# Nanobody variants against the sulfurtransferase TusA

The target is the sulfurtransferase TusA from Variovorax.

Target sequence: MSDPHAAFLPARPAPTADGVDDSHGPALRIDTRGMHCPQPMLRLRKAIARSAPGRLLVLAVDDPVAFESLADALPALPVQLLGSQRDGACRIYTLLRR

Starting nanobody, numbered sequentially along the chain: QVQLVESGGGLVQAGGSLRLSCAASGFTSSIGFRGWYRQAPGKQRELVAVIVGRDTTQYADFVEGRFTISRGNAKNTVYLQMNSLSVEDTAVYYCATVQRIGSWPVWDYWGQGTQVTVSS

Modelled complex:
Amino acid sequence: MSDPHAAFLPARPAPTADGVDDSHGPALRIDTRGMHCPQPMLRLRKAIARSAPGRLLVLAVDDPVAFESLADALPALPVQLLGSQRDGACRIYTLLRR
Amino acid sequence: QVQLVESGGGLVQAGGSLRLSCAASGFTSSIGFRGWYRQAPGKQRELVAVIVGRDTTQYADFVEGRFTISRGNAKNTVYLQMNSLSVEDTAVYYCATVQRIGSWPVWDYWGQGTQVTVSS
Repeated sequence: MSDPHAAFLPARPAPTADGVDDSHGPALRIDTRGMHCPQPMLRLRKAIARSAPGRLLVLAVDDPVAFESLADALPALPVQLLGSQRDGACRIYTLLRR
Repeated sequence: QVQLVESGGGLVQAGGSLRLSCAASGFTSSIGFRGWYRQAPGKQRELVAVIVGRDTTQYADFVEGRFTISRGNAKNTVYLQMNSLSVEDTAVYYCATVQRIGSWPVWDYWGQGTQVTVSS
């Protein structure tokens, strides 16, 4: 089970719980499941501030209060909403950093 | 073992066309994102084109309608058709994918890159 030559296509671990900086892959993950308004928005704004244009941002939210506030705020943020998906009580937003 | 293999790069005259391919193998779950990025010497890696989900595409502004990202009939294959190439398009082009379990992205990968060189 050793594969020292697989380094050019490494399997990456899941992002840390704070999800703020993932400079190794194409996607920055922002996992706010279990958090309540205003935390999902605050974490998203932090991730936006730390990401370059072209970066993919993937945000998980399970607080229903945050769903509406995100919908209201996203058009004013430097992101393009590429889509959203439900996963039980959770919504996963896929955003492209402009 | 997960593998991303880019192909189709090379030397082309300005105004010419190239089609890049990215074949992904070894995946055991769904891929929710596919994209092309590029990096010229001394510059940061930058987005060229992306497909998210079924058919949502986005292109960097510099593409100006010249490139088209598409999925192949074979699953886990993505293409970048590049037309009207100029010297400024010279770079290493990288395929990027994100593997999902359910809706949540679990693993993300870069390919090793394919060189595109546009001569004047």

All structures here are modeled, and every effect on binding is an estimate that no experiment has tested.

## Round 1: Thr56Leu

What happens when leucine replaces this CDR2 threonine?

Result: The change is predicted to be strongly beneficial and is carried forward. Binder Thr56 only grazes target Leu82, whereas the leucine rests against target Leu96. A larger nonpolar side chain probably suits this hydrophobic strand surface. The pose also shifts, bringing binder Val50 and Gln58 against target Gly54.

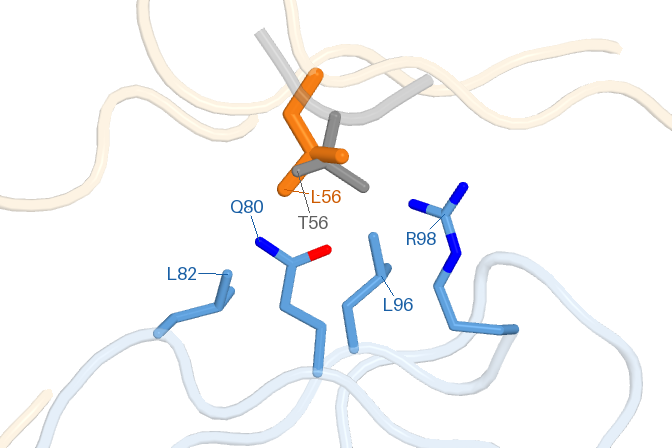
Thr56Leu near target Gln80, Leu82, Leu96 and Arg98, with the old side chain gray, the new one orange and target residues blue. Each close-up shows one of several predicted models, with close polar atoms joined by dashes; the text follows the consensus of the predictions, so the two can differ.

## Round 2: Ile101Leu

Does moving a side-chain branch in CDR3 matter?

Result: The swap is predicted to be strongly deleterious and is dropped. Neither side chain holds a lasting contact with TusA. Binder Gln58 loses target Pro53 and binder Trp104 loses target Ile30, but the contacts do not explain why.

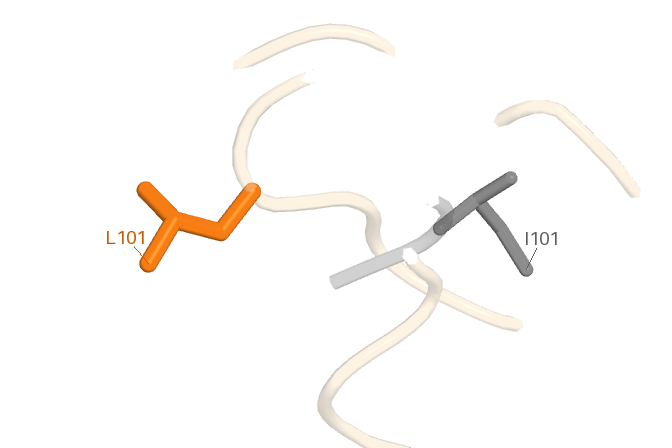
Ile101Leu, with no target residue near enough to draw.

## Round 3: Phe33Asn

How does a small amide compare with an aromatic ring in CDR1?

Result: Asparagine is predicted to be strongly deleterious, so phenylalanine stays. Binder Phe33 lies against target Pro26 and Leu56, a nonpolar patch that asparagine would probably cover poorly. The variant cannot be placed reliably on TusA.

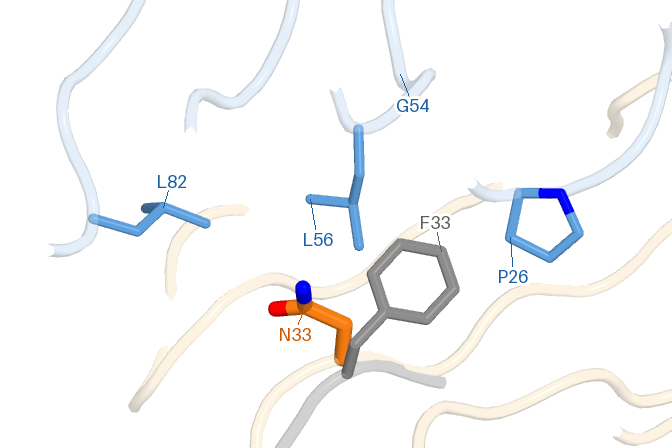
Phe33Asn laid onto the earlier pose, beside target Pro26, Gly54, Leu56 and Leu82.

## Round 4: Trp107Pro

What follows when this CDR3 tryptophan becomes proline?

Result: A strongly deleterious effect is predicted, and the change is discarded. Binder Trp107 leans on target Arg12, while proline merely brushes target Arg29 in a shifted pose. Losing a broad ring against arginine may be costly, as may proline's restriction of the backbone.

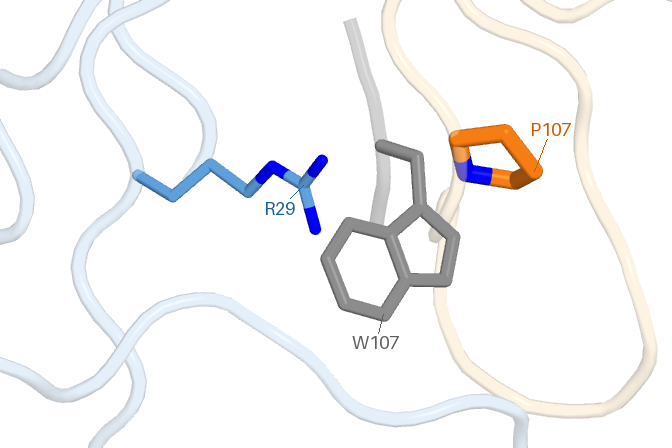
Trp107Pro beside target Arg29.

## Round 5: Phe33His, Leu56Lys and Val98Tyr

How does the binder respond to a change in each CDR?

Result: The set is predicted to be strongly deleterious and is not kept. Beforehand, binder Phe33 and Val98 share target Pro26 and Leu56, while binder Leu56 meets target Leu96. Afterward, no reliable pose emerges. Added polarity or bulk may disturb these nonpolar contacts, but no single change can be blamed.

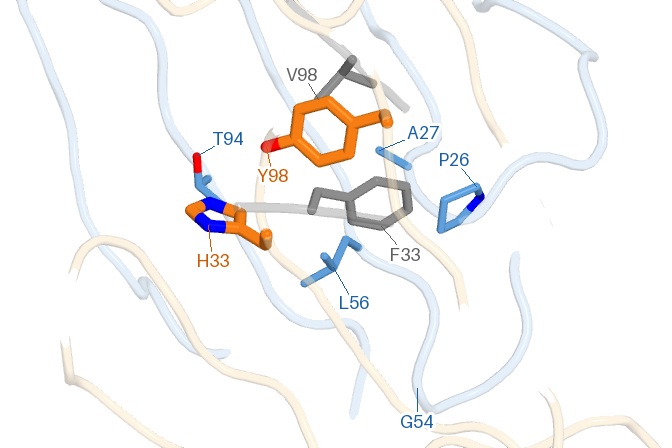
Val98Tyr and Phe33His with target Pro26, Ala27, Gly54, Leu56 and Thr94.

## Round 6: Arg100Tyr

What does exchanging a CDR3 charge for a ring do?

Result: Tyrosine is predicted to be deleterious, so arginine remains. Binder Arg100 has no consistent partner here, and tyrosine only skims target Leu56, Val58 and Thr94. As the pose moves, binder Val98 loses target Leu56 and binder Val106 loses target Val58, which may outweigh the contacts gained.

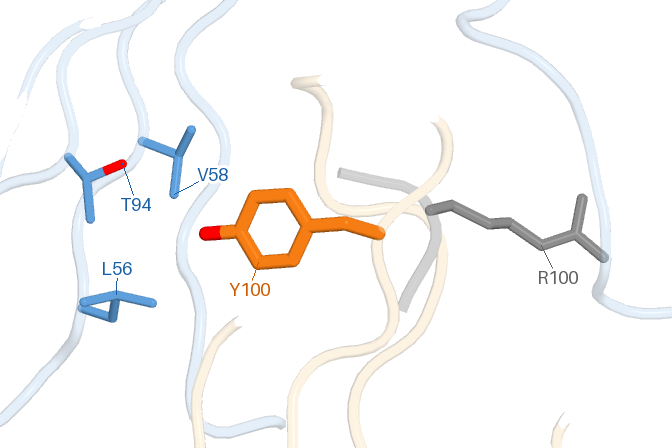
Arg100Tyr near target Leu56, Val58 and Thr94.

## Round 7: Val98Ile and Ile101Leu

How do two conservative CDR3 changes fare together?

Result: They are predicted to be strongly deleterious, and neither is kept. Binder residue 98 moves from target Pro26 and Leu56 to Ala27, while residue 101 still lacks a stable partner. The altered pose separates binder Leu56 from target Leu96. Since Ile101Leu is costly alone, the part played by Val98Ile is unclear.

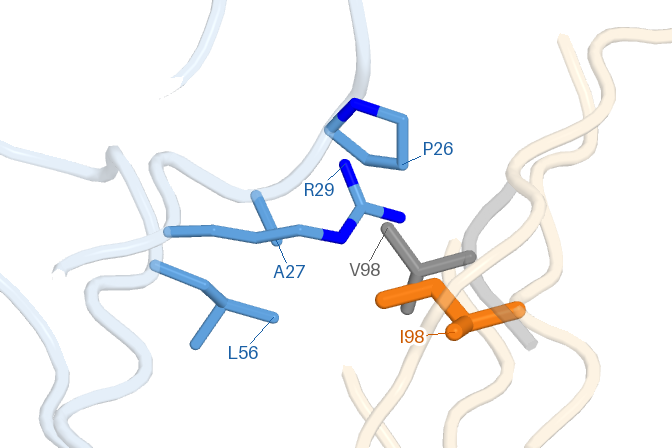
Val98Ile among target Pro26, Ala27, Arg29 and Leu56.

## Round 8: Val98Thr

What if a hydroxyl replaces one of this valine's methyl groups?

Result: The change is predicted to be strongly deleterious and is set aside. Binder Val98 sits against target Pro26 and Leu56, but threonine keeps no regular contact and the pose shifts. Because their shapes are similar, polarity is the likely problem.

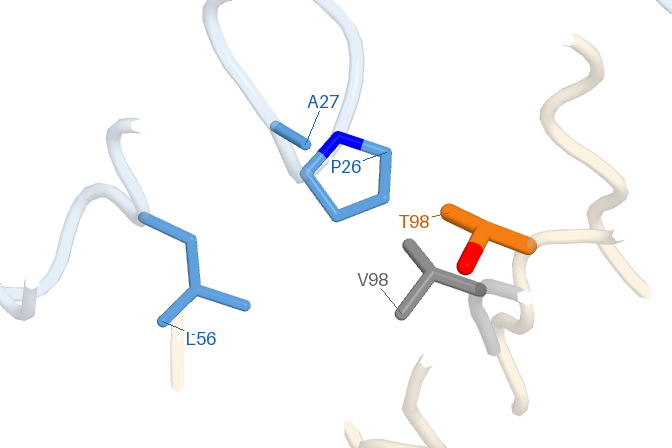
Val98Thr beside target Pro26, Ala27 and Leu56.

## Round 9: Phe33Met

How does a flexible nonpolar chain compare with the CDR1 ring?

Result: Methionine is predicted to be strongly deleterious and is not adopted. Binder Phe33 covers target Pro26 and Leu56, whereas the variant has no dependable pose. Hydrophobicity alone seems insufficient, and a flat, rigid ring may matter.

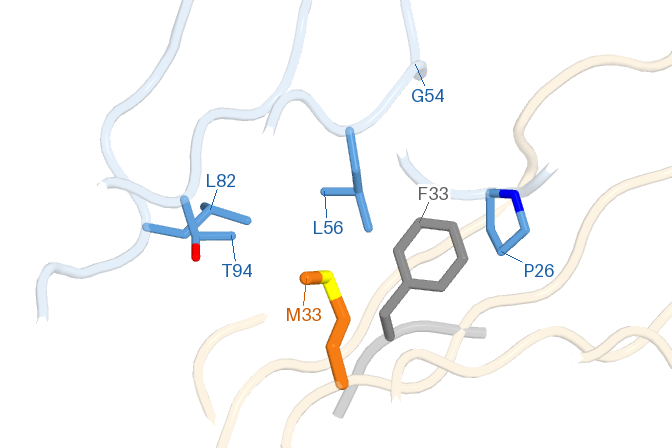
Phe33Met with target Pro26, Gly54, Leu56, Leu82 and Thr94.

## Round 10: Gly102Arg, Trp104Ser and Tyr109Ser

What comes of placing an arginine and two serines in CDR3?

Result: This combination is predicted to be strongly deleterious and is dropped. Binder Trp104 spans target Arg29, Ile30, Asp31, Val58, Ala60 and Ile92, while serine scarcely reaches target Ala7. Binder residue 109 loses target Pro10, and Arg102 finds no lasting partner. Uncovering the tryptophan's broad site is a plausible cause, though it is not tested alone.

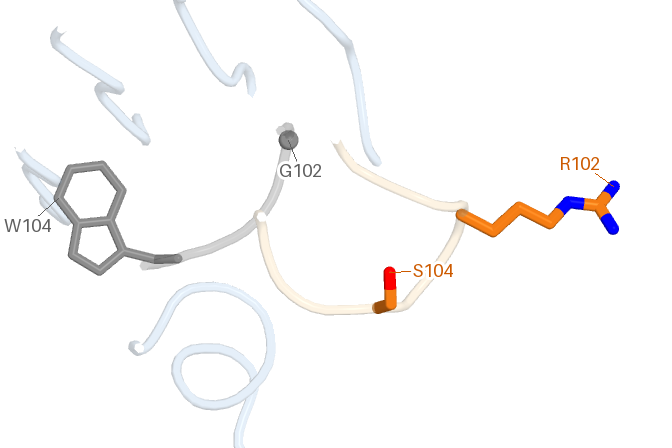
Trp104Ser and Gly102Arg, with no target residue close enough to show.

## Round 11: Phe33Met and Val106Ile

What happens when the CDR1 methionine accompanies a larger CDR3 side chain?

Result: The pair is predicted to be strongly deleterious, leaving the best design so far unchanged. Binder Met33 does reach target Pro26 and Leu56 here. However, binder residue 106 loses its backbone hydrogen bond to target Arg29 and its packing with Val58. Phe33Met is already costly alone, so Val106Ile cannot be judged separately.

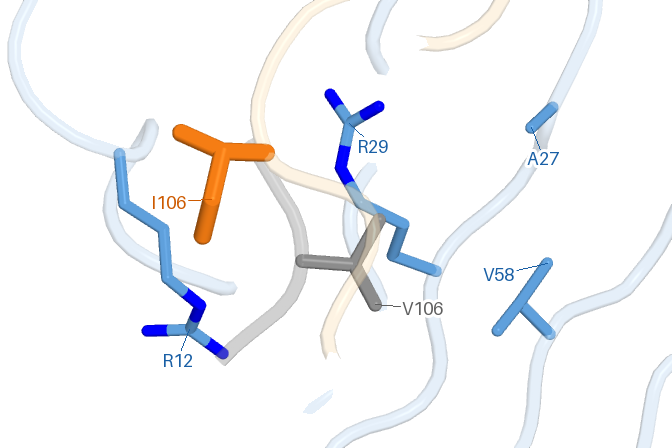
Val106Ile near target Arg12, Ala27, Arg29 and Val58.

## Round 12: Val52Trp, Val98Ala and Tyr109Lys

How does more bulk in CDR2 combine with alanine and lysine in CDR3?

Result: The predicted effect is deleterious, and the set is discarded. Binder Trp52 hydrogen-bonds to the backbone of target Leu82 and reaches Gly83 and Thr94, but gives up Leu96. Binder Ala98 hardly reaches target Leu56, and Lys109 lacks the tyrosine's contact with target Pro10. These losses may outweigh the gains.

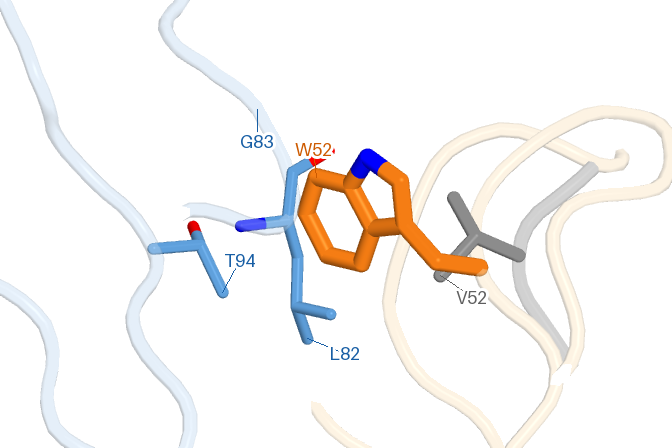
Val52Trp beside target Leu82, Gly83 and Thr94.

## Round 13: Thr97Ile, Ser103Leu and Tyr109Val

What do three aliphatic replacements do to CDR3?

Result: Together they are predicted to be deleterious, and none is retained. Binder Leu103 engages target Ser84, Gln85 and Ile92, where serine had only glancing contacts. Binder residue 97 stays marginal, and residue 109 loses target Pro10. The shifted pose also takes binder Phe33 and Tyr37 off target Pro26, possibly the greater cost.

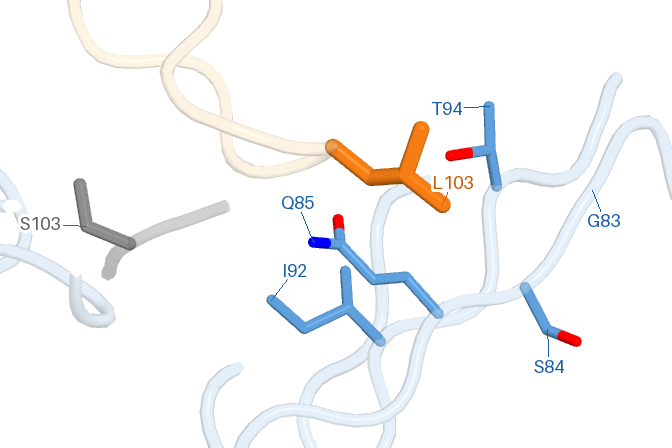
Ser103Leu with target Gly83, Ser84, Gln85, Ile92 and Thr94.

## Round 14: Trp107Tyr

How does a smaller aromatic side chain fare here?

Result: Tyrosine is predicted to be deleterious, so tryptophan stays. The new ring meets target Pro10 instead of Arg12, and binder Trp104 loses target Arg29, Ile30 and Val58. The larger ring at 107 may help hold the rest of CDR3 in place.

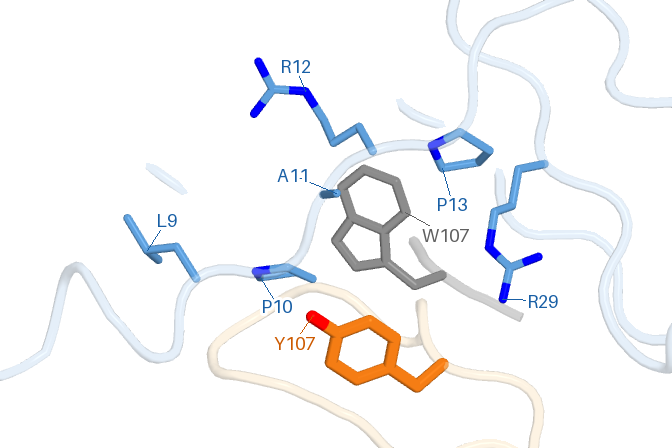
Trp107Tyr beside target Leu9 through Pro13 and Arg29.

## Round 15: Phe33Tyr and Ser103Pro

What follows from adding a hydroxyl in CDR1 and a proline in CDR3?

Result: The pair is predicted to be beneficial and joins Thr56Leu in the best design so far. Binder Tyr33 keeps the ring contacts with target Pro26 and Leu56 and adds a hydrogen bond to the Gly54 backbone. Binder Pro103 settles against target Asp87, which serine only grazed, and may stiffen the loop. Either change, or both, could supply the gain.

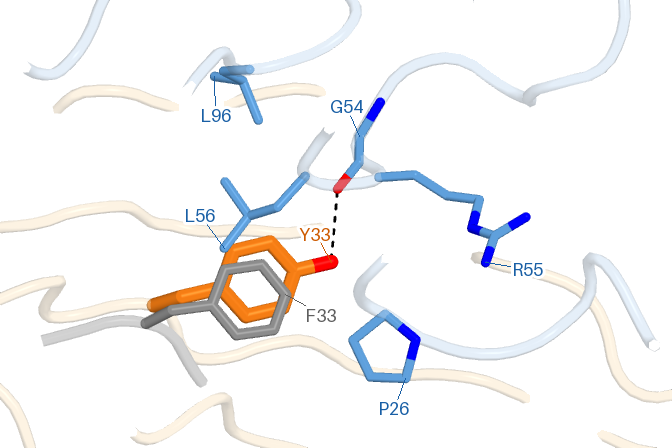
Phe33Tyr among target Pro26, Gly54, Arg55, Leu56 and Leu96.

## Round 16: Gly102Ala

Does adding a methyl group to this CDR3 glycine matter?

Result: Alanine is predicted to be strongly deleterious, and this variant is dropped. Neither residue contacts TusA consistently, yet the pose shifts and binder Tyr33 leaves target Pro26, Gly54 and Leu56 for Leu82 and Thr94. With these neighboring residues, the loop may depend on glycine's backbone freedom.

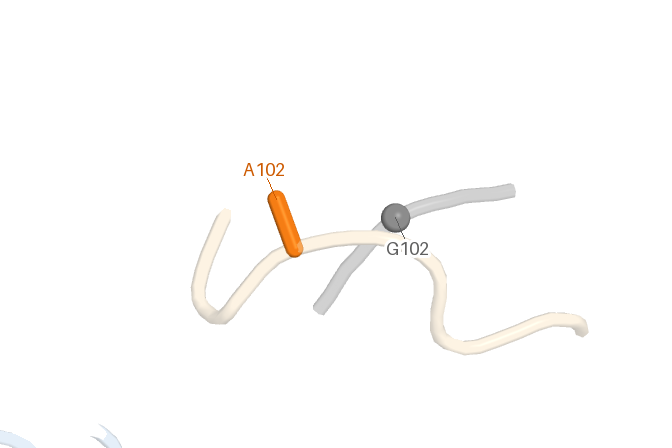
Gly102Ala, with no target residue within drawing distance.

## Round 17: Gly102Ala, Trp104Phe and Pro105Asp

What happens when the same alanine comes with two nearby changes?

Result: The trio is predicted to be beneficial, and all three are carried forward. Binder Phe104 keeps the tryptophan's partners, adds target Ile30 and Arg33, and makes a backbone hydrogen bond to Arg29. Binder Ala102 has no stable contact, and Asp105, like the proline, only brushes target Arg29. The smaller ring or the removal of proline may let the loop accommodate alanine, but their effects cannot be separated.

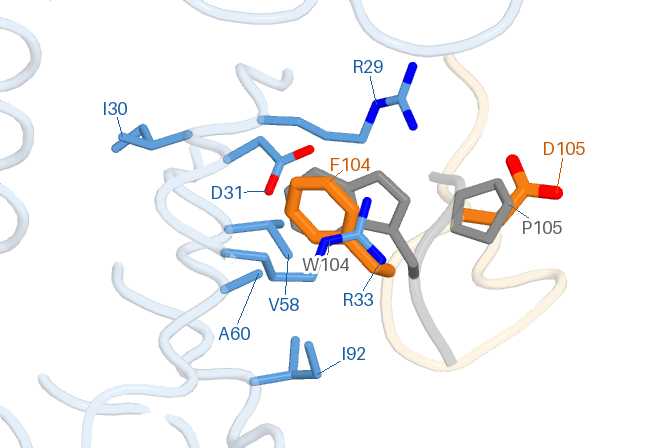
Trp104Phe and Pro105Asp with target Arg29, Ile30, Asp31, Arg33, Val58, Ala60 and Ile92.

## Round 18: Gln58Leu, Arg100Gln and Asp108Leu

How does a CDR2 leucine combine with removing two CDR3 charges?

Result: The combination is predicted to be deleterious and is not kept. Binder Asp108 hydrogen-bonds with the target backbone at Arg12 and Ala27, whereas Leu108 bonds through its backbone to target Gly25. Binder residue 58 leaves target Pro53 and Gly54, and residue 100 switches its hydrogen bond from target Thr94 to Gln85. Any of these could underlie the shift that takes binder Tyr33 off target Pro26.

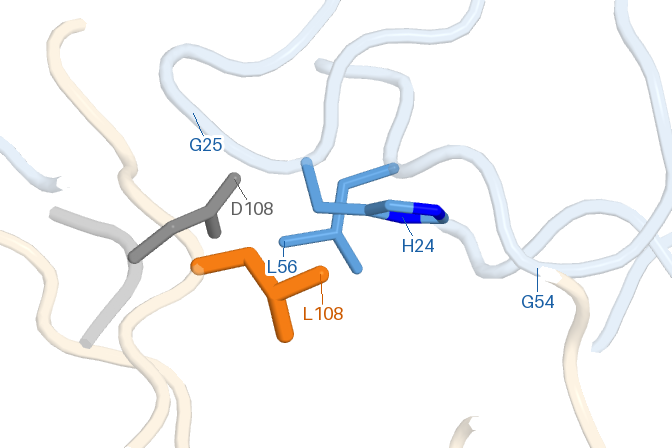
Asp108Leu near target His24, Gly25, Gly54 and Leu56.

## Round 19: Phe104Leu and Val106Ile

What if leucine replaces this CDR3 ring while a nearby valine grows?

Result: A deleterious effect is predicted, and neither change is adopted. Binder Leu104 retains only target Arg33 and Ile92 from the phenylalanine's broad site. Binder Ile106 still meets target Val58, but its backbone hydrogen bond moves from Ala14 to Arg29. Reduced coverage at 104 is a plausible cause, though the pair does not isolate it.

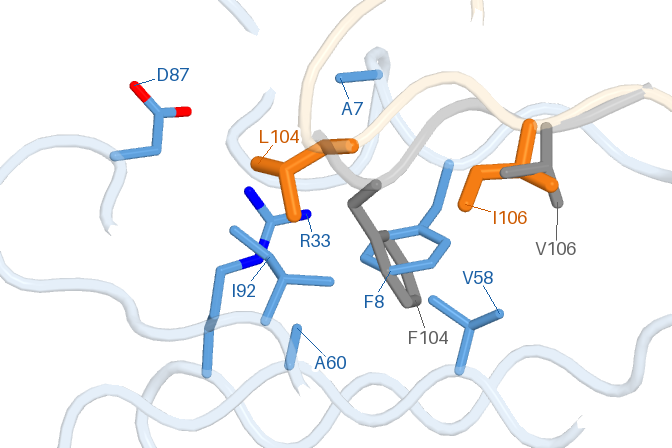
Phe104Leu and Val106Ile with target residues including Arg33, Val58, Ala60 and Ile92.

## The final design

The overall best is the round 17 design, which carries Phe33Tyr, Thr56Leu, Gly102Ala, Ser103Pro, Trp104Phe and Pro105Asp. Relative to the start, these changes together are predicted to be strongly beneficial, and the interface is modeled with confidence.

Final sequence: QVQLVESGGGLVQAGGSLRLSCAASGFTSSIGYRGWYRQAPGKQRELVAVIVGRDLTQYADFVEGRFTISRGNAKNTVYLQMNSLSVEDTAVYYCATVQRIAPFDVWDYWGQGTQVTVSS

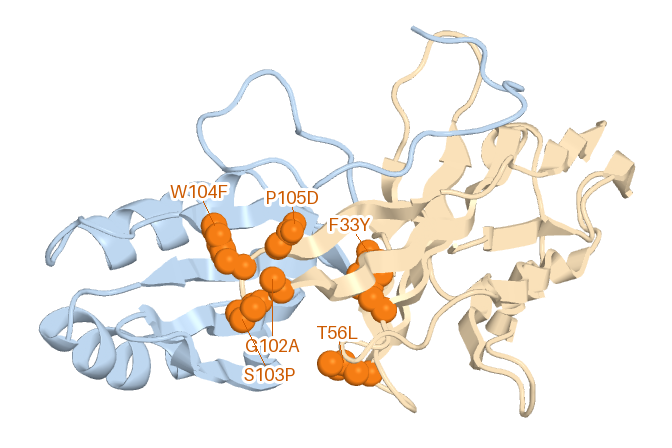
The final complex, with the target pale blue, the binder pale orange and side chains that differ from the start as orange spheres.

## What TusA wants from a binder

The predictions favor close nonpolar cover of target Pro26 and Leu56, supplied by a phenylalanine or tyrosine ring at binder position 33 and valine at 98. Tyrosine can also hydrogen-bond to the target Gly54 backbone. In CDR2, leucine at 56, against target Leu96, gives the only predicted gain traceable to a single change.

In CDR3, the favored designs spread an aromatic ring at 104 across the target strands bearing Arg29, Val58 and Ile92, and keep tryptophan at 107 beside target Arg12. They also retain binder Val106 and Asp108, which hydrogen-bond with the target, although those positions are changed only in combinations.

The predictions argue against asparagine or methionine at binder position 33, threonine at 98, tyrosine at 100, and proline or tyrosine at 107. Variants that pull binder residue 33 off target Pro26 fare worse even when they gain other contacts. Residues without a target partner also need care: isoleucine is favored over leucine at 101, and alanine at 102 is tolerated here only alongside Phe104 and Asp105.